# Reading Replacements at an Antibody Interface

The target is an AlpA family transcriptional regulator from Pseudonocardiaceae; the sequence shown may be one domain of it.

Target sequence: MLYALSRLSAPRTKGPPPMRAPRERLTVAQFCEEMGISRSTFYDWKAKGRAPRCRKLPNGELRIDRADIETWYDALEVAA

Starting antibody, heavy and light variable domains, each numbered sequentially: VH: QVQLVQSGAEVKKPGSSVKVSCKASGGTLGGHRVGWVRQAPGQGLEWMGVIMAALEYKDYPQRFQGRVTITADESTATAYMELRSLRSDDTAVYYCARGDRELRLGTALAYWGQGTLVTVSS VL: DIQMTQSPSSLSASVGDRVTITCRASDMSSSSANWYQHKPGEAPKLLIYSASNLDTGVPSRFSGSGSGTDFTLTINNLQPEDFATYYCQQRYDNTWSFGGGTKVEIK

Computed backbone of the complex, before any changes:
């Protein structure tokens, strides 16, 4: 973790770093927990095209990458 | 830096309605959670509801169902809370608060308006 | 219906003390709780999000811990400016509630 201290990649005015690194790839349950919504709400968003991109694993389970969550937030701010 | 600026204090009669505004300056409502919280004299904080306007998502506690309506105008970055059929025990300071896009903040309300005193008296 | 029980409802402590405030959900809860500081005449201020993460500008003498149904806010080296009421907030879909609050008084 030698070069992670680039001043251009992290805000210097934020509080202390989180005690643990955020998960890079979330299950649906983990996304709902962090978002504070029910799974029913999530699947309603997904059916309406309002959820982040989901990636389907070979076993059929869904995953949501944090990069795709950031893209999703960007799209929500533009739509507003 | 986001600032939430609320409409001014109001004095209301029982049975009437109040609509408090909350304008986000220096930011947007976007995909952000905007919540409403009140505090009656001598009481704790009481959750009134939430909106995520860009996702067409709203939620209210059961005790406010039918009396509260939370709306947003994304073009002016303003959220509104309307409380109907006012009673004297609705006298309180009403706050709007907004989340941040950081997912790990989840339901946390990072930005708060200055509060709006609503007094309901006969 | 999930209720949050905060304990104690009030406490008195001296400058420099360590104080601990607990918050318990009545049933199964999510893995997250937020903590707020509220002083008279001011808006509430976020201190801790997701049980243990300090918000921007919050002094490191504040810390949070816990998971499941039990959450704790700890204030080390209590300062005069820490006089306030502290609220936990549980997160859960369709039911957001604050604890009843803990008033911290400085002796």
């Amino acid at each position: 973790m030698l070069y992670a201290l680039s001043r251009l990649s992290a805000p210097r005015t934020k509080g202390p770093p989180p005690m643990r690194a955020p998960r890079e790839r979330l299950t649906v349950a983990q996304f709902c927990e962090e978002m504070g919504i029910s799974r029913s709400t999530f699947y309603d968003w997904k059916a309406k095209g309002r959820a982040p991109r989901c990636r389907k694993l070979p076993n059929g389970e869904l995953r949501i990458d944090r990069a795709d969550i950031e893209t999703w937030y960007d799209a929500l701010e533009v739509a507003a | 830096q986001v600032q939430l600026v609320q409409s001014g204090a109001e004095v209301k009669k029982p049975g009437s309605s109040v609509k408090v505004s909350c304008k986000a300056s220096g930011g947007t409502l976007g995909g952000h959670r905007v919540g409403w919280v009140r505090q009656a004299p001598g009481q704790g904080l009481e959750w009134m509801g939430v909106i995520m306007a860009a996702l067409e998502y709203k939620d209210y506690p059961q005790r406010f169902q039918g009396r509260v309506t939370i709306t947003a105008d994304e073009s002016t970055a303003t959220a509104y809370m309307e409380l109907r059929s006012l009673r004297s025990d609705d006298t309180a300071v009403y706050y709007c608060a907004r989340g941040d896009r950081e997912l790990r903040l989840g339901t946390a309300l990072a930005y708060w308006g200055q509060g709006t005193l609503v007094t309901v008296s006969s | 219906d999930i209720q949050m029980t905060q304990s104690p409802s009030s406490l008195s402590a001296s400058v420099g003390d360590r104080v601990t405030i607990t918050c318990r959900a009545s049933d199964m809860s999510s893995s997250s709780a937020n903590w707020y500081q509220h002083k008279p005449g001011e808006a509430p201020k976020l201190l801790i999000y997701s049980a243990s993460n300090l918000d921007t500008g919050v002094p490191s003498r504040f810390s949070g811990s816990g998971s499941g149904t039990d959450f704790t806010l700890t204030i080390n080296n209590l300062q005069p400016e820490d006089f306030a009421t502290y609220y936990c907030q549980q997160r859960y879909d369709n039911t957001w509630s604050f604890g009843g609050g803990t008033k911290v008084e400085i002796k």

Both the structures and the outcomes below are computed by a structure prediction model, and no experiment has tested them.

## Heavy A to S at position 54, light D to S at position 93

Can small, polar S stand in for A in CDR-H2 and for acidic D in CDR-L3?

Result: Predicted affinity stays about level, so the parent is unchanged. Heavy A54 rests against target L76, while S54 only grazes L76 and R50. Light D93 touches target S38, and S93 loses that contact. The pose shifts, and heavy A110, heavy Y111 and light D55 now meet target R12, with D55 forming a salt bridge. These new contacts may offset the lost ones.

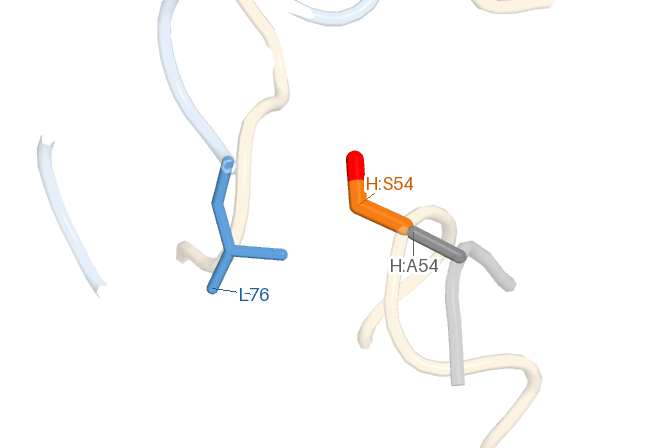
Heavy A to S at position 54 near target L76, with the old side chain gray, the new one orange and the target blue. In every panel, a dashed line is a polar contact in that particular model; the description keeps to bonds found in a majority of the models.

## Heavy G to S at position 106

What does a small hydroxyl side chain add to G106 in CDR-H3?

Result: No clear change in predicted binding; the parent stays. G106 merely brushes target E34, whereas the S106 side chain hydrogen-bonds to the backbone of E34. One extra polar contact is apparently not enough to matter here.

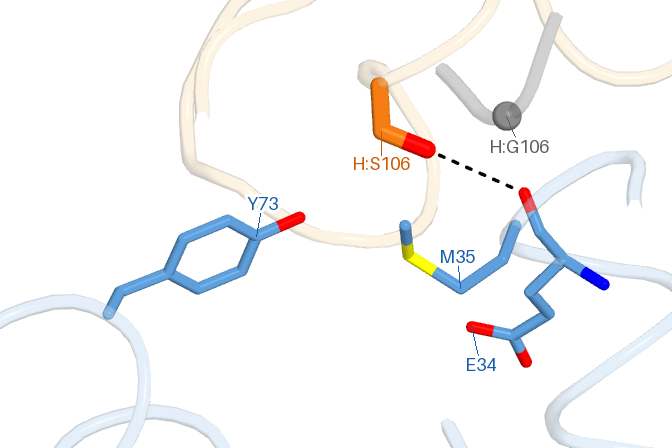
Heavy G to S at position 106, with target E34, M35 and Y73.

## Light Y to L at position 92, light D to T at position 93

Does CDR-L3 need an aromatic ring at 92 and an acid at 93?

Result: Predicted affinity is much the same, and the parent is kept. Neither Y92 nor L92 holds a steady target contact. D93 touches target S38 and T93 does not, but in the shifted pose light S31 leans on target E33. Since position 92 faces no target residue in either model, its indifference is unsurprising.

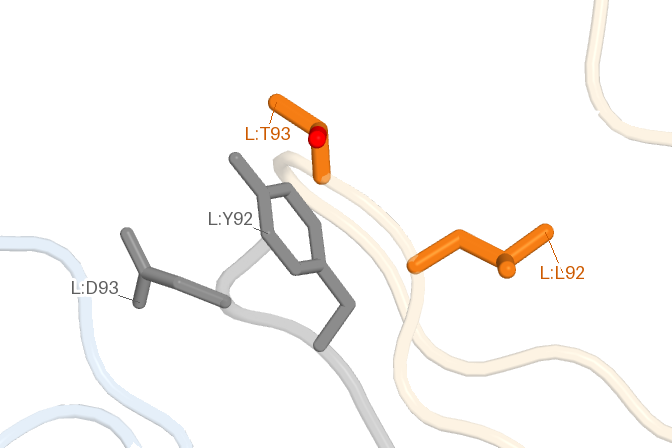
Light Y to L at position 92 and D to T at position 93, the old binder laid onto the new pose, with no target residue close enough to draw.

## Heavy L to M at position 55, light S to D at position 31

How does the interface take a flexible hydrophobic swap in CDR-H2 together with a new acid in CDR-L1?

Result: Predicted binding is weaker, and neither replacement is carried forward. M55 keeps all of L55's contacts, with target W45, R50, W72 and L76. Light S31 hydrogen-bonds to target E33, whereas D31 places a second negative charge beside it. That repulsion is a likely reason, though the two replacements are not tested apart.

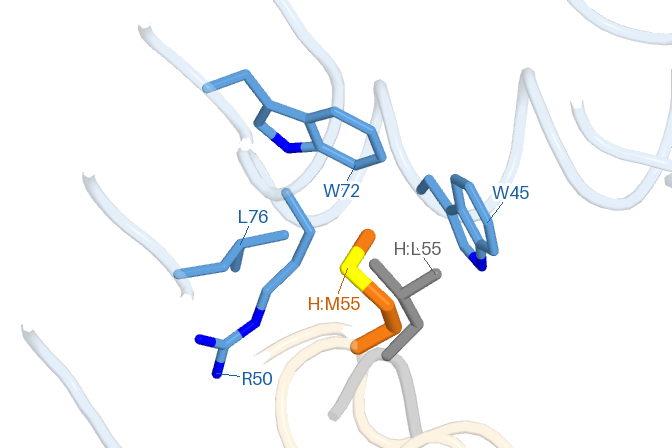
Heavy L to M at position 55 among target W45, R50, W72 and L76.

## Light N to K at position 53

Would a long, positive side chain in CDR-L2 find a partner?

Result: Predicted affinity does not clearly move, and the parent stands. N53 only skims target P18 and M19, and K53 has no steady contact. The pose shifts, and neighboring light D55 gains a salt bridge with target R7. With so little resting on N53, there is probably little to lose.

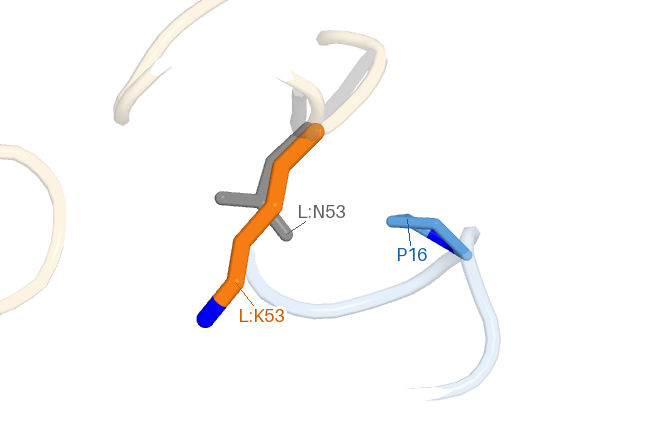
Light N to K at position 53 near target P16, the old binder laid onto the new pose.

## Heavy L to K at position 103, heavy L to R at position 105, light S to V at position 29

What happens when two CDR-H3 leucines become positive and a CDR-L1 serine becomes hydrophobic?

Result: Predicted binding is far weaker, and the parent remains. The model does not settle on a reliable docked arrangement, so the new contacts cannot be read. In the parent, heavy L103 rests against target M35 and I69, while heavy L105 and light S29 have no steady contact. Putting a charge against that greasy pair may hurt, but the three replacements are not separated.

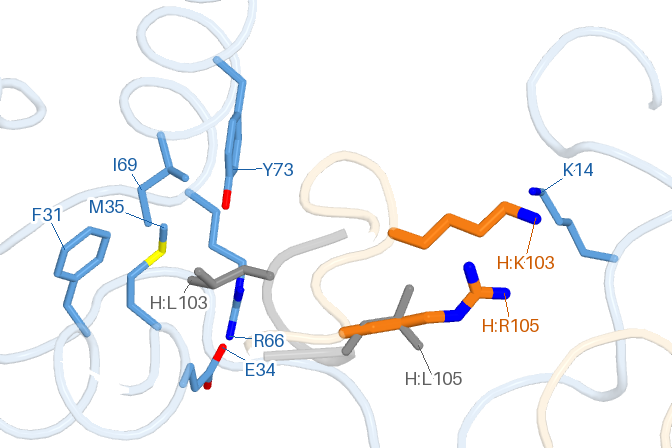
Heavy L to K at position 103 and L to R at position 105, laid onto the earlier design's pose, with target K14, F31, E34, M35, R66, I69 and Y73.

## Heavy R to P at position 33

Can rigid, uncharged P replace R in CDR-H1?

Result: Predicted affinity rises, and P33 joins the parent. The R33 side chain hydrogen-bonds to the backbone of target M35; P33 has no steady contact. As the pose shifts, the light R91 side chain takes up a hydrogen bond to that same backbone, and light D93 and N94 pair backbone to backbone with target G36. The gain plausibly comes from this new light-chain footing, not from P33 itself touching the target.

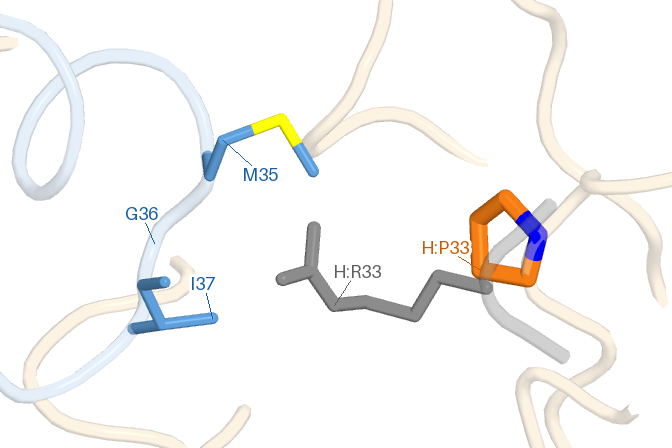
Heavy R to P at position 33, with target M35, G36 and I37.

## Heavy G to T at position 99, heavy L to D at position 105, light W to V at position 96

What follows from two changes in CDR-H3 and a smaller side chain in CDR-L3?

Result: Predicted binding is stronger again, and all three replacements enter the parent. None of the original residues has a steady target contact, and of the new ones only D105 grazes target E34. The pose shifts: the light-chain hydrogen bonds to M35 and G36 disappear, while heavy R104 now lies against target E34 and R66, and heavy G106 pairs with E34 through its backbone. The attraction between R104 and E34 may help, but no single replacement can take the credit.

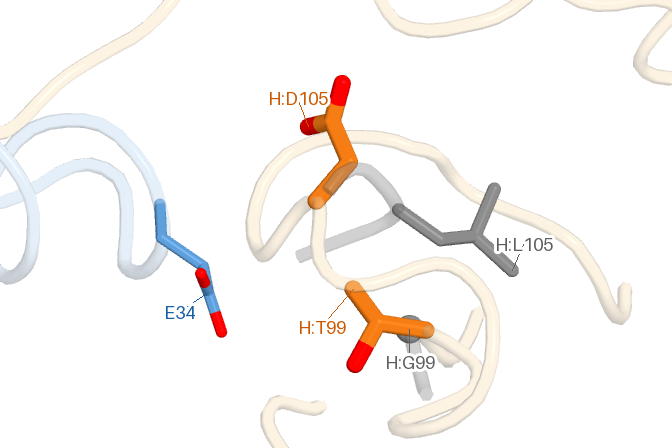
Heavy G to T at position 99 and L to D at position 105 near target E34, the old binder laid onto the new pose.

## Heavy L to I at position 29, heavy K to T at position 58

Can positions away from the target matter, one in CDR-H1 and one in CDR-H2?

Result: Predicted affinity improves, and I29 and T58 are both kept. Neither position has a steady target contact before or after. The pose shifts, and heavy M52 even loses its contact with target W45. The contacts do not explain this gain.

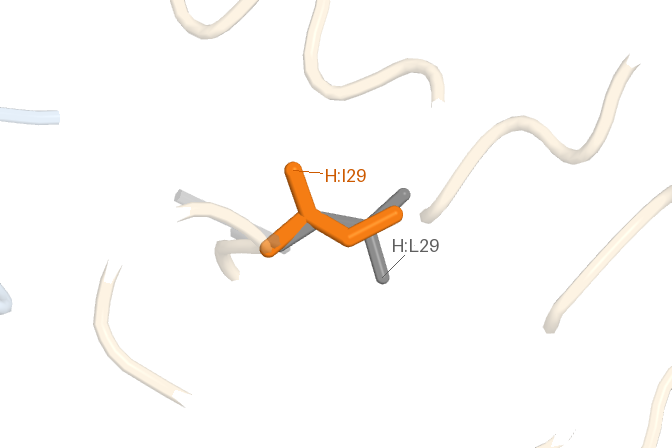
Heavy L to I at position 29, the old binder laid onto the new pose, with no target residue close enough to draw.

## Heavy R to L at position 101, light R to N at position 91

Can CDR-H3 and CDR-L3 each give up a positive charge?

Result: Predicted binding drops sharply, and the parent keeps both arginines. Heavy R101 forms salt bridges with target E70, D74 and E77, hydrogen-bonds to the E70 backbone and lies along Y73; L101 retains only Y73. Light R91 has a salt bridge with target E33, which N91 lacks. New contacts from heavy M52 to W45 and light D93 to S38 do not compensate. Lost charge pairing is the likely cause, with the two shares unknown.

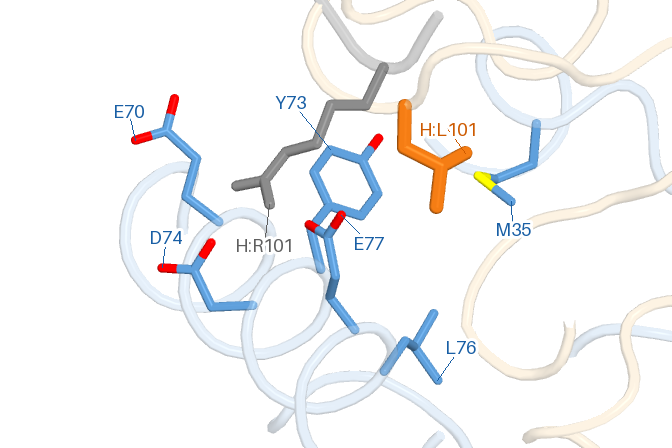
Heavy R to L at position 101, with target M35, E70, Y73, D74, L76 and E77.

## Heavy L to R at position 103, light N to D at position 94

Does a positive charge in CDR-H3, paired with an acid in CDR-L3, change the outcome?

Result: Predicted affinity holds about steady, and the parent stays. In this pose heavy position 103 has no steady contact with either residue. Light N94 hydrogen-bonds to target S38, including its backbone, and to T41; D94 keeps all of this. Heavy H32 loses a hydrogen bond to target E77, while light D93 gains contact with S38. N and D are similar in size and both polar, which fits the preserved bonding.

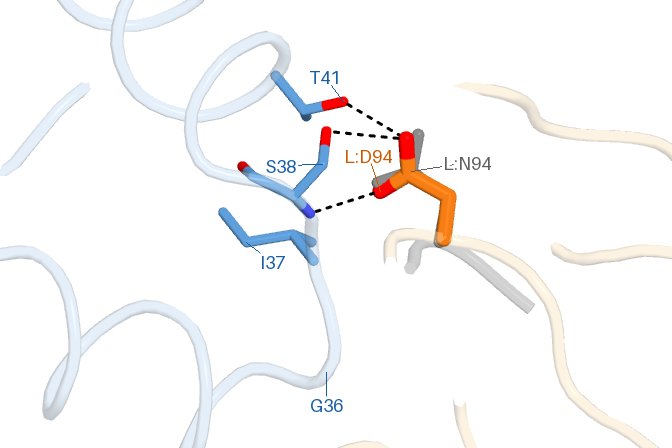
Light N to D at position 94, with target G36, I37, S38 and T41.

## Light D to H at position 55

Is the acid in CDR-L2 needed?

Result: There is no clear change in predicted binding, and D55 remains in the parent. D55 forms a salt bridge with target R12, and H55 has no steady contact. Heavy M52 regains target W45 and light D93 touches S38, which may cushion the loss.

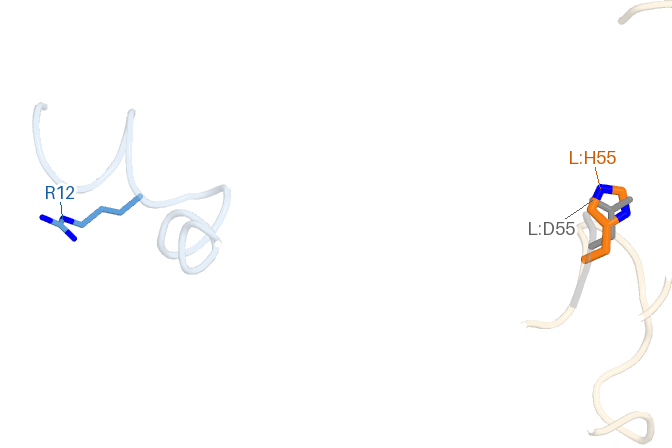
Light D to H at position 55 near target R12.

## Heavy A to D at position 110, light S to D at position 31

What do two added acids do, one late in CDR-H3 and one in CDR-L1?

Result: Predicted affinity falls steeply, and the parent is retained. No dependable pose emerges, so the new contacts are unreadable. In the parent, heavy A110 just brushes target R12, and light S31 hydrogen-bonds to target E33. An acid beside E33 is again a plausible problem, though A110D comes with it.

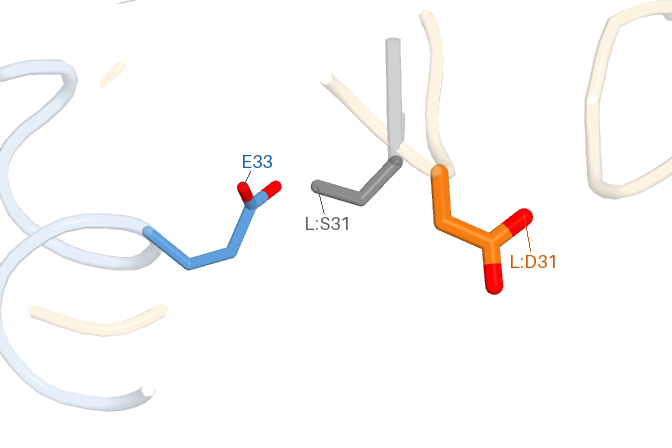
Light S to D at position 31 near target E33, laid onto the earlier design's pose.

## Light A to L at position 33

Does a larger hydrophobic side chain fit in CDR-L1?

Result: Predicted binding is essentially unchanged, and A33 stays. Neither residue has a steady target contact. Heavy M52 and light D93 pick up W45 and S38, without a visible benefit.

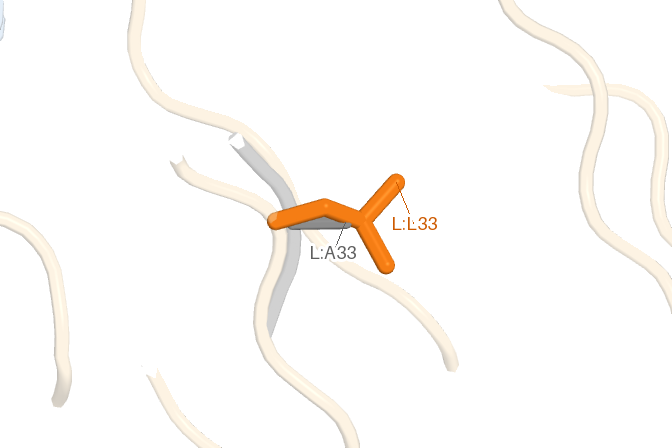
Light A to L at position 33, the old binder laid onto the new pose, with no target residue close enough to draw.

## Heavy Y to R at position 57, heavy A to P at position 110, light S to L at position 31

Can CDR-H2 trade an aromatic ring for a charge while CDR-H3 gains P and CDR-L1 gains L?

Result: Predicted binding is far weaker, and the parent stands. The model gives no trustworthy pose. In the parent, heavy Y57 rests against target T41 and W45, heavy A110 grazes R12, and light S31 hydrogen-bonds to E33. Losing the aromatic Y57 and the polar S31 could both hurt; this variant cannot say which matters more.

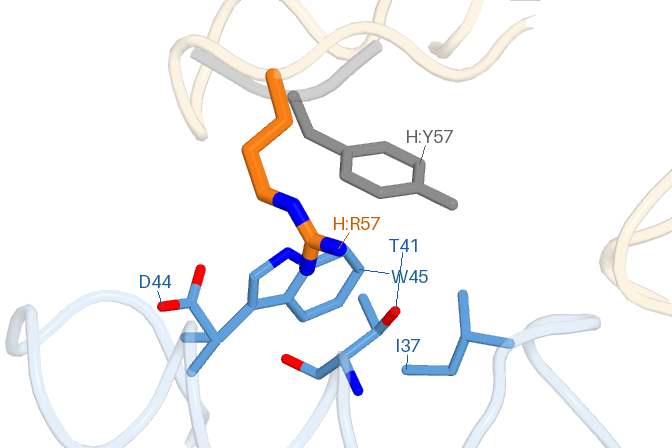
Heavy Y to R at position 57, laid onto the earlier design's pose, with target I37, T41, D44 and W45.

## Heavy R to V at position 101, heavy G to K at position 106, light R to S at position 91

What if both arginines become small and uncharged, while K enters CDR-H3?

Result: Predicted affinity collapses, and none of the three is adopted. The docked arrangement is again unreliable. The parent's R101 pairs with target E70, D74 and E77, its light R91 pairs with E33, and its heavy G106 bonds to E34 backbone to backbone. V and S cannot replace the lost positive charges, a likely but unseparated cause.

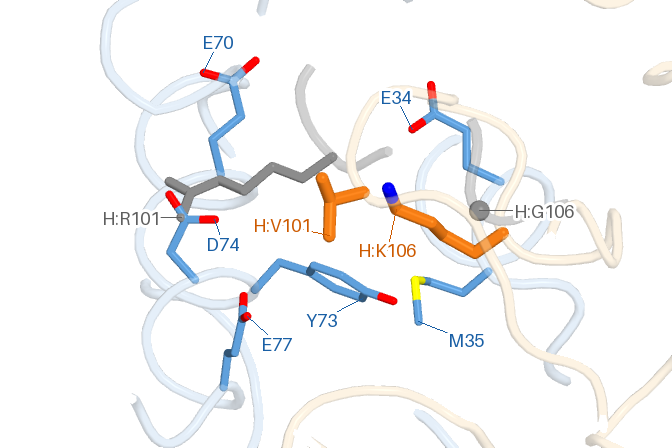
Heavy R to V at position 101 and G to K at position 106, with target E34, M35, E70, Y73, D74 and E77.

## Heavy I to L at position 29, heavy G to S at position 31, heavy A to G at position 54

How do three small changes across CDR-H1 and CDR-H2 add up?

Result: Predicted binding is weaker, and the parent keeps I29, G31 and A54. Position 29 still has no steady contact. S31 gains a hydrogen bond to target E77 and touches Y73 and L76, but G54 only grazes L76, which A54 rests against. Elsewhere, heavy H32 loses its contact with E77, heavy R101 its hydrogen bond to the E70 backbone, and light S31 its hydrogen bond to E33. These losses may outweigh the gain, whichever replacement causes them.

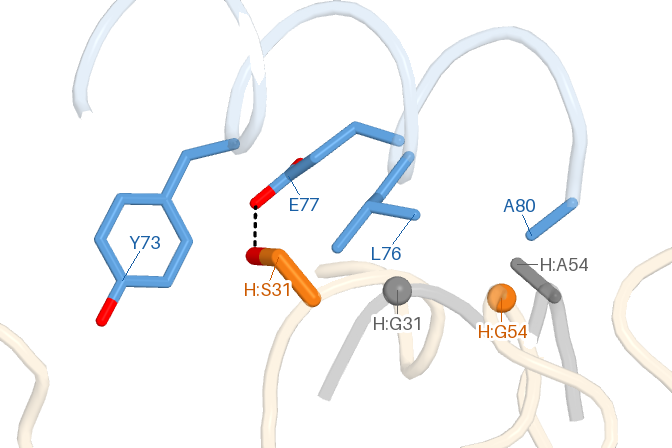
Heavy G to S at position 31 and A to G at position 54, with target Y73, L76, E77 and A80.

## Heavy R to P at position 104

Can P take the place of the long, charged R in CDR-H3?

Result: Predicted affinity falls severely, and R104 stays. R104 lies against target E34 and R66, despite positive charges nearby on R20 and R66; P104 only skims E33 and E34. Heavy R101 also loses its hydrogen bond to the E70 backbone, and light S31 loses its bond to E33. P has neither the reach nor the charge to answer E34, a likely reason for the drop.

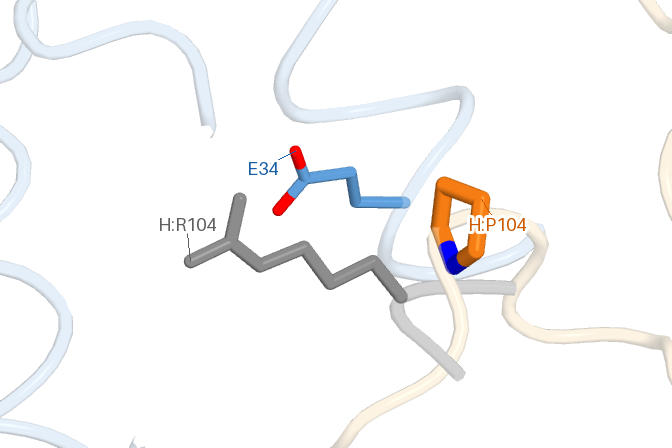
Heavy R to P at position 104 near target E34, the old binder laid onto the new pose.

## The final design

The best design is the parent that emerges from the heavy 29 and 58 variant. It carries heavy L29I, R33P, K58T, G99T and L105D, and light W96V. Its predicted binding is far stronger than the starting antibody's.

Final antibody, heavy and light variable domains: VH: QVQLVQSGAEVKKPGSSVKVSCKASGGTIGGHPVGWVRQAPGQGLEWMGVIMAALEYTDYPQRFQGRVTITADESTATAYMELRSLRSDDTAVYYCARTDRELRDGTALAYWGQGTLVTVSS VL: DIQMTQSPSSLSASVGDRVTITCRASDMSSSSANWYQHKPGEAPKLLIYSASNLDTGVPSRFSGSGSGTDFTLTINNLQPEDFATYYCQQRYDNTVSFGGGTKVEIK

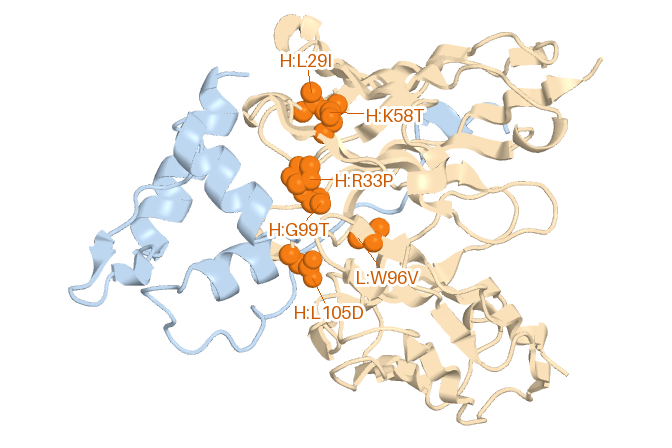
The whole final complex, target pale blue and binder pale orange, with side chains that differ from the start shown as orange spheres.

## What this target wants from a binder

The predictions favor positive side chains facing the target's acidic patches. Heavy R104, beside E34, has the clearest support, because replacing it alone with P is very costly. Heavy R101, facing E70, D74 and E77, and light R91, facing E33, also look important, but they are only ever changed together.

CDR-H2 calls for hydrophobic and aromatic side chains: L55 against W45, R50, W72 and L76, and Y57 against T41 and W45. Position 54 suits a small residue beside L76; S is tolerated in the early pose, while G appears only in a weaker group. E56 forms a salt bridge with R50 but is never varied.

At light position 31, a small polar S suits E33. Both variants with D there are predicted weaker, as is the one with L, though each has other replacements alongside. Light position 94 accepts N or D, and light D55 appears dispensable despite its salt bridge.

Heavy P33 is favored over R even though it touches nothing, and the gains that arrive with I29 and T58 remain unexplained. Heavy position 103 depends on context: K sits in a failing group when L103 contacts the target, while R is neutral once that contact is gone. Above all, the predictions advise against adding acids near E33 or removing the arginines that answer the target's acids.